# Antibody Fv variants against a TonB C-terminal domain-containing protein

The target is a TonB C-terminal domain-containing protein from Alteromonadaceae, possibly one domain of a longer chain. The site spans strands, loops and helices, mixing aromatic and aliphatic side chains with charged ones.

Target sequence: MKTPLFYTTMLMFLSACSTVETLPSDSTGLIKLTHSREEAEKYWVASKLVAPEYPLSAARGKVAGCSRYQITIDTMGNTINAVLLESYPSNVFIAPSNAALNSWTWKPTEYNQNRTPISRTVQLDFYIEDARNYDQAKVHCAV

Starting Fv: VH: DVQLQESGPGLVKPSQSLSLTCTVTGYYIVSSNFWNWIRQFPGNKLEWMGYINSNGNTIYNPSLKSRISITRDTSKNQFFLQLNSVTTEDTATYYCAIENIRGDYWGQGTLVTVSA VL: DIVLTQSPTIMSVSPGEKVTLTCSASSSVSTSLLYWYQQKPGSSPKVWIYSASKLASGVPARFSGSGSGTSYSLTISSMEAEDAASYFCLQASNGLRTFGGGTKLELK

Predicted structure:
Amino acid sequence: MKTPLFYTTMLMFLSACSTVETLPSDSTGLIKLTHSREEAEKYWVASKLVAPEYPLSAARGKVAGCSRYQITIDTMGNTINAVLLESYPSNVFIAPSNAALNSWTWKPTEYNQNRTPISRTVQLDFYIEDARNYDQAKVHCAV
Amino acid sequence: DVQLQESGPGLVKPSQSLSLTCTVTGYYIVSSNFWNWIRQFPGNKLEWMGYINSNGNTIYNPSLKSRISITRDTSKNQFFLQLNSVTTEDTATYYCAIENIRGDYWGQGTLVTVSA
Amino acid sequence: DIVLTQSPTIMSVSPGEKVTLTCSASSSVSTSLLYWYQQKPGSSPKVWIYSASKLASGVPARFSGSGSGTSYSLTISSMEAEDAASYFCLQASNGLRTFGGGTKLELK
């Protein structure tokens, strides 16, 4: 599929981790959830998501890739403290991913009416149909 | 686990509008440019109808352009097909589908029959 | 619009025989944006070959794809019973997606 405009593919997922963190006993109330989309979604679900902008140089160069972040969802449902965990290719998709994530908002679930903050992993994918690095992007971004 | 599922009326009268919903779980619709509607006629021919991208912009098959509308609701993680002024020739199985860097995902399909 | 023509509409093949399915385009299409789909009865289509020649995950090595410009083919080096299915080509070179009419591959 080719459009006259550059296009963006973004995949949001949490990688499952072999270790499930127990609920912390600290005074912050922050639940640390890594690599567990299912556990994070027990507390907060997406409300308003903003697509990242595809960098012009990457689109012209037919470059696909991803950025993976650890984010915090605060008591108001805002995305804060977005910390880069990994990106491919290095430094290509970081800026647009950070800009989009800062605009993402979340709603508490029925199980989280107290609005307990969480930390979770998200990944933003950048896909263009005829990407020259498609096979490498599939490998690096599958993790 | 990414899943797509079509829903809507299975029977539509001629001259009315066909409306379908694709519900997406395990993946956010702002994350791809290629949220497609595709239909398969009796006799197995496939027709791409159009897509909506991550920014909400649409591209339509020119053969349907005067009758088709694809929209979305990012808060419900759904996208929608509306096909106006249907005839019996619009009887088909309708699929929603996405392509990303992992490959492709299709719904199971829903049969829509247009008859009086 | 680009028209993709697949012939024959139905092909019957004995186990072990070589199969070649063709897809002809009304104008040149990019090899990077030429796909083949497999569909079995009761299931949705699955991408089988992408970028004209690259096998999708899980596709047996007996499958191959080739071609350029207006002429593309899918080849099965040795027909297996599980290969009986309908095969469709698709192109996206002009920003629109176009399917071929399909070839139903049957086991003799």

Binder residues are marked HC (heavy chain) or LC (light chain), and numbering is sequential along each chain. All structures and outcomes are computed predictions, not experimental measurements.

## 1. HC Gly26 and LC Ser93

With threonine in place of HC Gly26 and glutamate in place of LC Ser93, the variant ranks worse than the starting design. The threonine, in CDR-H1, only grazes target Arg37 and Glu41, while LC position 93 makes no lasting contact either way. The binder shifts, and neither change can be singled out.

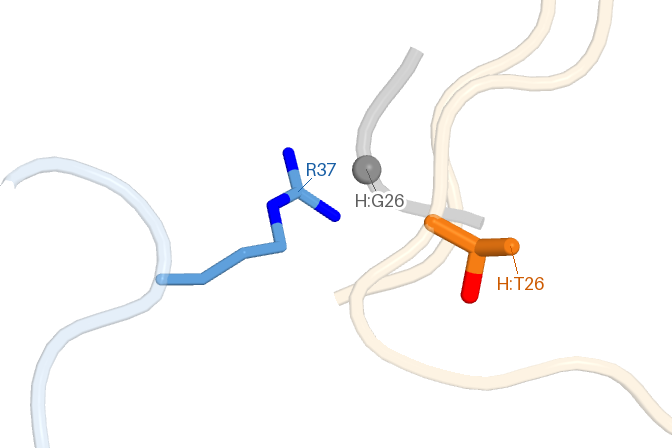
Threonine (orange) in place of HC Gly26 (gray), with target Arg37 (blue). Throughout, dashed lines are the polar contacts of just the one model drawn; the text follows the consensus of the predictions, so the two can differ.

## 2. HC Ser54 and HC Ile101

Leucine in place of HC Ser54, with valine in place of HC Ile101, is predicted to weaken binding. The CDR-H2 leucine rests against target Ala51, which serine only brushes. In CDR-H3, the shorter valine keeps target Asp125, Tyr127 and Cys141 but trades Tyr134 for Ala137. The pose moves, suggesting a disturbed fit at one or both positions.

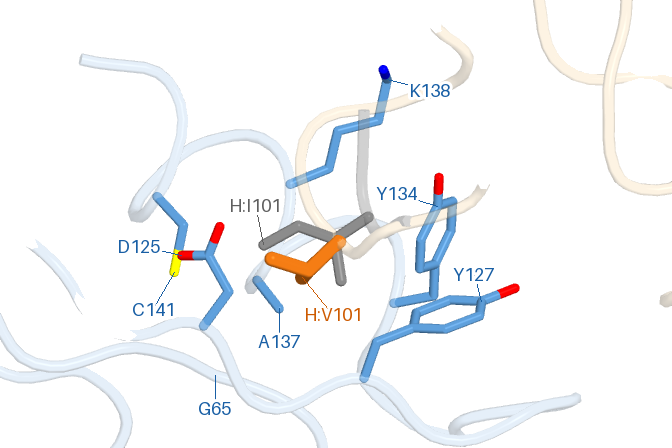
Valine in place of HC Ile101, with target Asp125, Tyr127, Tyr134, Ala137 and Cys141.

## 3. LC Ser30

Arginine in place of LC Ser30 outperforms the starting design in silico. This CDR-L1 serine has no stable partner, whereas the long, positive arginine forms a salt bridge with target Asp130. That pairing probably explains the gain, which comes even though HC Ile101 loses its packing against target Tyr127 and Tyr134. The variant becomes the best design so far.

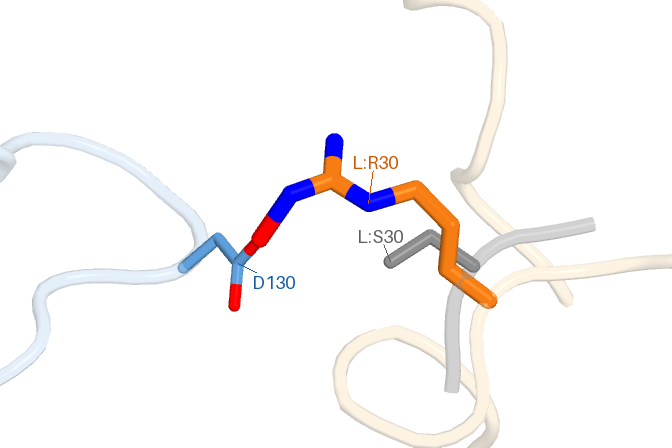
Arginine in place of LC Ser30, with target Asp130.

## 4. HC Ile101 and LC Ser32

Leucine in place of HC Ile101 and asparagine in place of LC Ser32 leave the ranking essentially unchanged. Leucine gives up target Asp125 for Tyr127 and Tyr134, and asparagine preserves the serine's hydrogen bond to target Asp130. The changes may be neutral or may offset each other, and neither is kept.

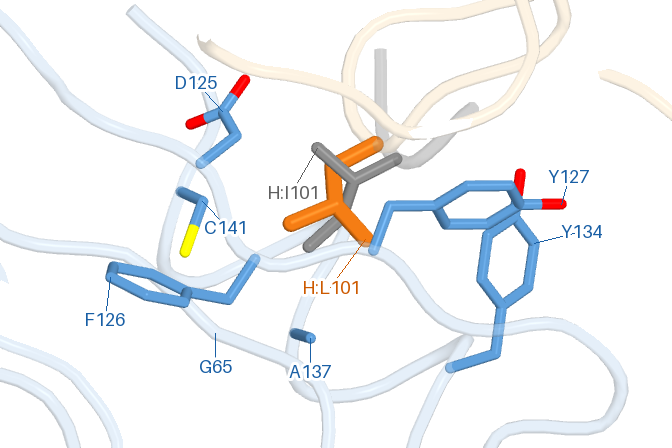
Leucine in place of HC Ile101, with target Asp125, Tyr127, Tyr134 and Cys141.

## 5. LC Arg30 and LC Arg97

Given alanine in place of LC Arg30 and histidine in place of LC Arg97, the Fv is expected to be a much weaker binder. The arginines form salt bridges with target Asp130 and Glu129, respectively, which alanine and a mostly neutral histidine are unlikely to replace. The variant cannot be placed reliably on the target, so its contacts and each change's share of the loss are unknown.

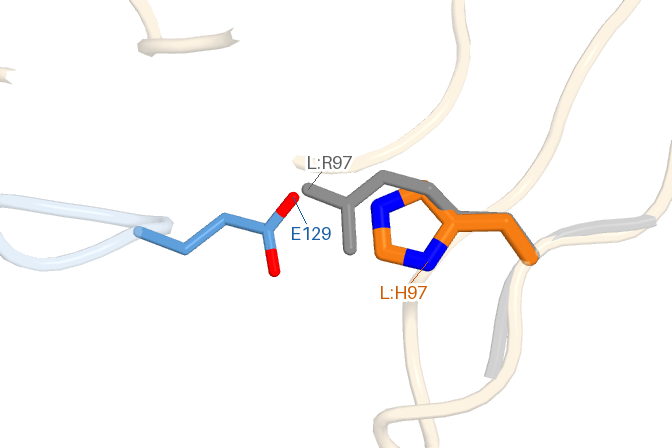
Histidine in place of LC Arg97, overlaid on the earlier design's pose, with target Glu129.

## 6. HC Ile101

The modelled interface deteriorates with tyrosine in place of HC Ile101. Isoleucine lies against target Gly65, Asp125, Ala137 and Cys141. Tyrosine also reaches target Ala64, Tyr127, Tyr134 and Lys138, and hydrogen-bonds to Asp125 and the Gly65 backbone. However, HC Asn33 loses its hydrogen bond to the target Tyr127 backbone, so accommodating the ring may carry a cost nearby.

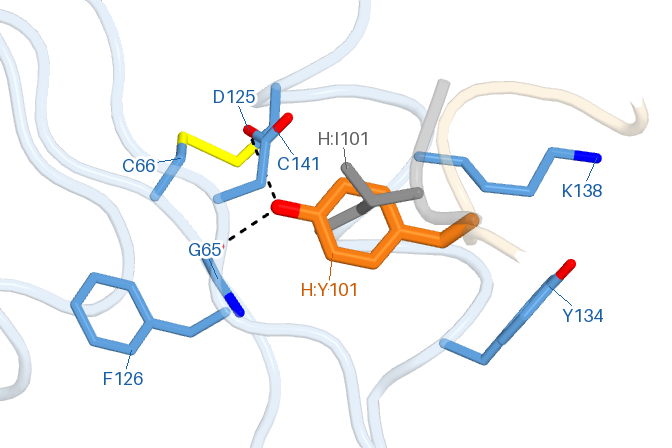
Tyrosine in place of HC Ile101, with target Gly65, Asp125, Tyr134 and Lys138.

## 7. HC Ile101

Methionine in place of HC Ile101 underperforms the best design so far in silico. It retains the isoleucine's partners and adds target Tyr134, while framework HC Ser75 parts from target Ser47. These contacts offer no clear explanation, although a more flexible side chain may cost more to immobilize.

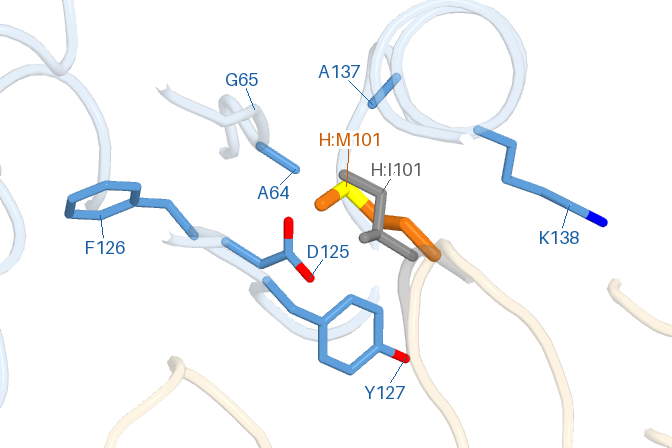
Methionine in place of HC Ile101, with target Gly65, Asp125, Tyr127 and Ala137.

## 8. HC Gly26 and HC Tyr28

Together, alanine in place of HC Gly26 and phenylalanine in place of HC Tyr28 are predicted to strengthen binding. The glycine's backbone hydrogen bond to target Arg37 disappears, as do the tyrosine's bonds to target Glu41 and Arg120. The ring stays against target Leu49, Trp104, Trp106 and Arg120. HC Val30 gains target Trp104, and HC Ile101 recovers target Tyr127 and Tyr134.

Better nonpolar packing may outweigh the lost hydrogen bonds, though neither change is tested alone. Both join LC Arg30 in the best design so far.

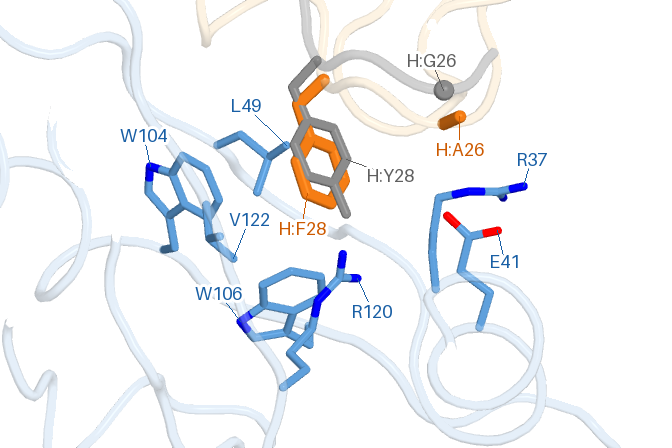
Phenylalanine in place of HC Tyr28 and alanine in place of HC Gly26, with target Arg37, Leu49, Trp104, Trp106 and Arg120.

## 9. LC Ser32

On its own, asparagine in place of LC Ser32 ranks worse. Either residue hydrogen-bonds to target Asp130, so the local contact does not explain the result. Farther away, HC Phe28 loses target Arg120 and HC Arg102 loses target Val143, which may reflect a less favorable seating.

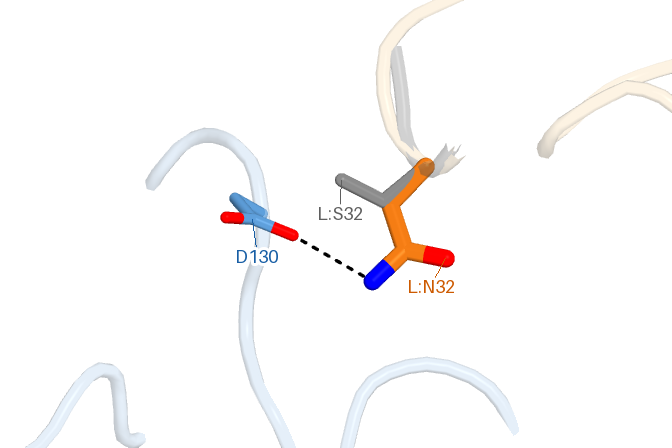
Asparagine in place of LC Ser32, with target Asp130.

## 10. HC Ile101 and LC Ala92

With leucine in place of HC Ile101 and arginine in place of LC Ala92, the modelled interface deteriorates sharply. Leucine keeps the existing contacts and adds target Gly65. The CDR-L3 alanine only skims target Glu129, whereas arginine forms a salt bridge with it and a hydrogen bond with target Tyr127. Meanwhile, HC Glu99 loses its own bond to that tyrosine, and HC Ser31 cedes its backbone pairing with target Asp125 to HC Ser32. The pair of changes may displace better interactions than it creates.

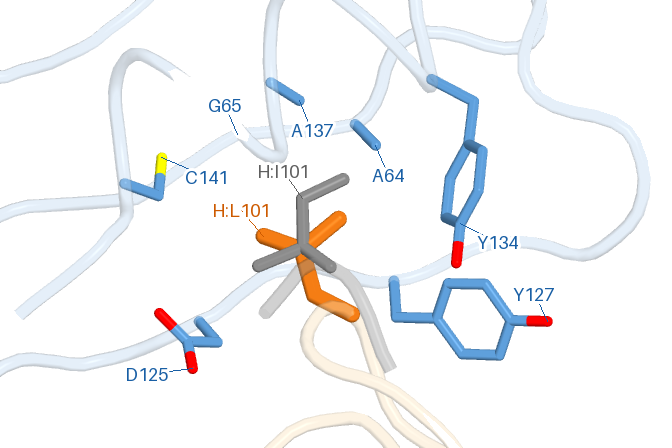
Leucine in place of HC Ile101, with target Gly65, Asp125, Tyr127 and Tyr134.

## 11. HC Ser54

Threonine in place of HC Ser54 is expected to give a weaker binder. Both residues make only marginal contact with target Ala51. The cost may be indirect, since HC Ser31 loses its backbone bond to target Asp125 and HC Arg102 leaves target Val143.

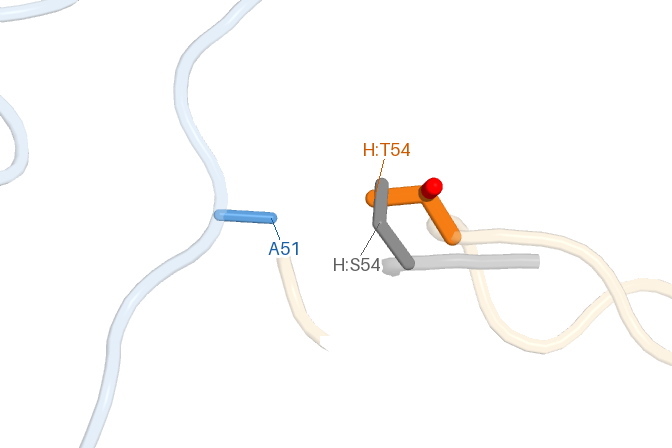
Threonine in place of HC Ser54, with target Ala51.

## 12. HC Ile101 and LC Ala56

The variant with leucine in place of HC Ile101 and glutamate in place of LC Ala56 underperforms in silico. Leucine again adds target Gly65, and the CDR-L2 glutamate forms a salt bridge with target Lys138 where alanine has no regular partner. These added contacts leave the decline unexplained.

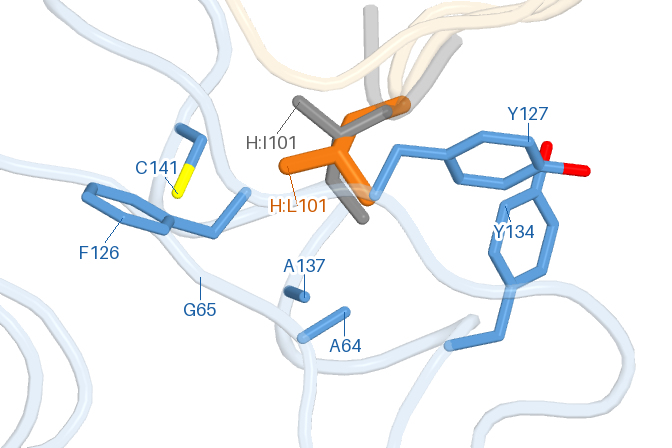
Leucine in place of HC Ile101, with target Gly65, Tyr127, Tyr134 and Ala137.

## 13. HC Asn100 and HC Ile101

Combining threonine in place of HC Asn100 with leucine in place of HC Ile101 is predicted to weaken binding. Threonine lacks the asparagine's faint contacts with target Asp125 and Tyr127, and leucine exchanges target Asp125 for Ala64 and Gly65. The backbone bond from HC Ser31 to target Asp125 also goes, so a looser hold on that strand is a plausible cause.

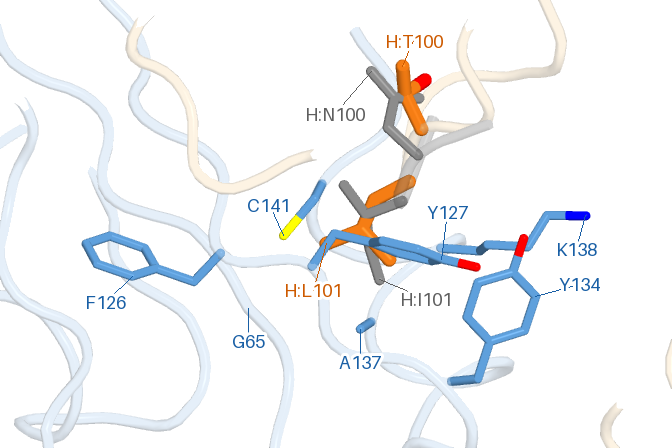
Leucine in place of HC Ile101 and threonine in place of HC Asn100, with target Gly65, Tyr127 and Tyr134.

## 14. LC Gly95

Serine in place of LC Gly95 ranks about level with the best design so far and is not kept. This CDR-L3 position only brushes target Glu129 with either residue, consistent with a peripheral role.

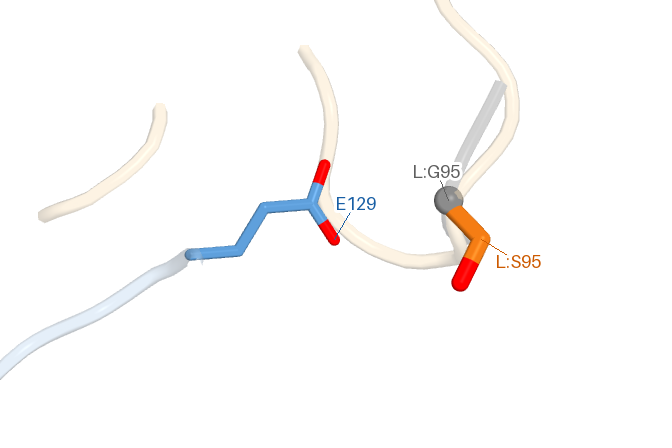
Serine in place of LC Gly95, with target Glu129.

## 15. HC Tyr27 and HC Asn100

With arginine in place of HC Tyr27 and aspartate in place of HC Asn100, the variant ranks far worse. The tyrosine's hydrogen bond to target Asp125 is lost, and each new residue meets a like charge: arginine beside target Arg37, aspartate beside target Asp125. Repulsion probably contributes to the shifted pose, in which HC Phe28 leaves target Leu49, Trp104 and Trp106.

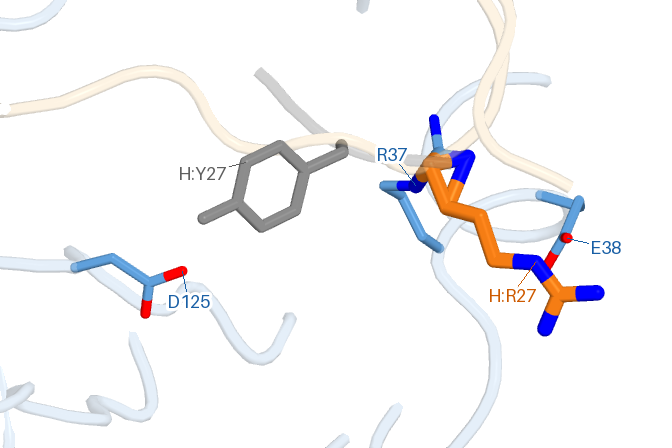
Arginine in place of HC Tyr27, with target Arg37, Glu38 and Asp125.

## Final design

Variant 8 is the best overall, carrying LC Arg30, HC Ala26 and HC Phe28. It ranks far better than the starting design, and its interface is predicted with confidence.

Final Fv: VH: DVQLQESGPGLVKPSQSLSLTCTVTAYFIVSSNFWNWIRQFPGNKLEWMGYINSNGNTIYNPSLKSRISITRDTSKNQFFLQLNSVTTEDTATYYCAIENIRGDYWGQGTLVTVSA VL: DIVLTQSPTIMSVSPGEKVTLTCSASSSVRTSLLYWYQQKPGSSPKVWIYSASKLASGVPARFSGSGSGTSYSLTISSMEAEDAASYFCLQASNGLRTFGGGTKLELK

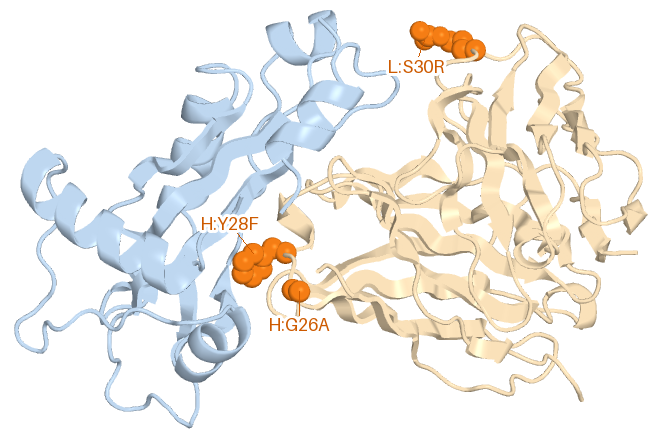
The final complex, with the target in pale blue, the binder in pale orange and the changed side chains as orange spheres.

## What the target wants from a binder

The predictions favor positive side chains facing the target's acidic residues: LC Arg30 at Asp130, LC Arg97 at Glu129, LC Lys54 at Asp135 and HC Arg102 at Asp125. Only the first is tested in isolation.

They also favor nonpolar packing in two places. HC Phe28, introduced with HC Ala26, joins HC Val30 on the patch around target Leu49 and Trp104. HC Ile101 sits among target Tyr127, Tyr134, Ala137 and Cys141, where a compact, branched side chain appears to suit. Tyrosine and methionine rank worse there, while leucine and valine, tried only with other changes, bring no gain.

The preferred polar contacts are hydrogen bonds from HC Tyr27 and the HC Ser31 backbone to target Asp125, and from HC Asn33 and HC Glu99 to target Tyr127. Serine ranks above the larger polar residues tried alone at LC position 32 and HC position 54. The predictions argue against removing the LC arginines together, placing like charges beside target Arg37 and Asp125, or adding contacts at the expense of existing hydrogen bonds.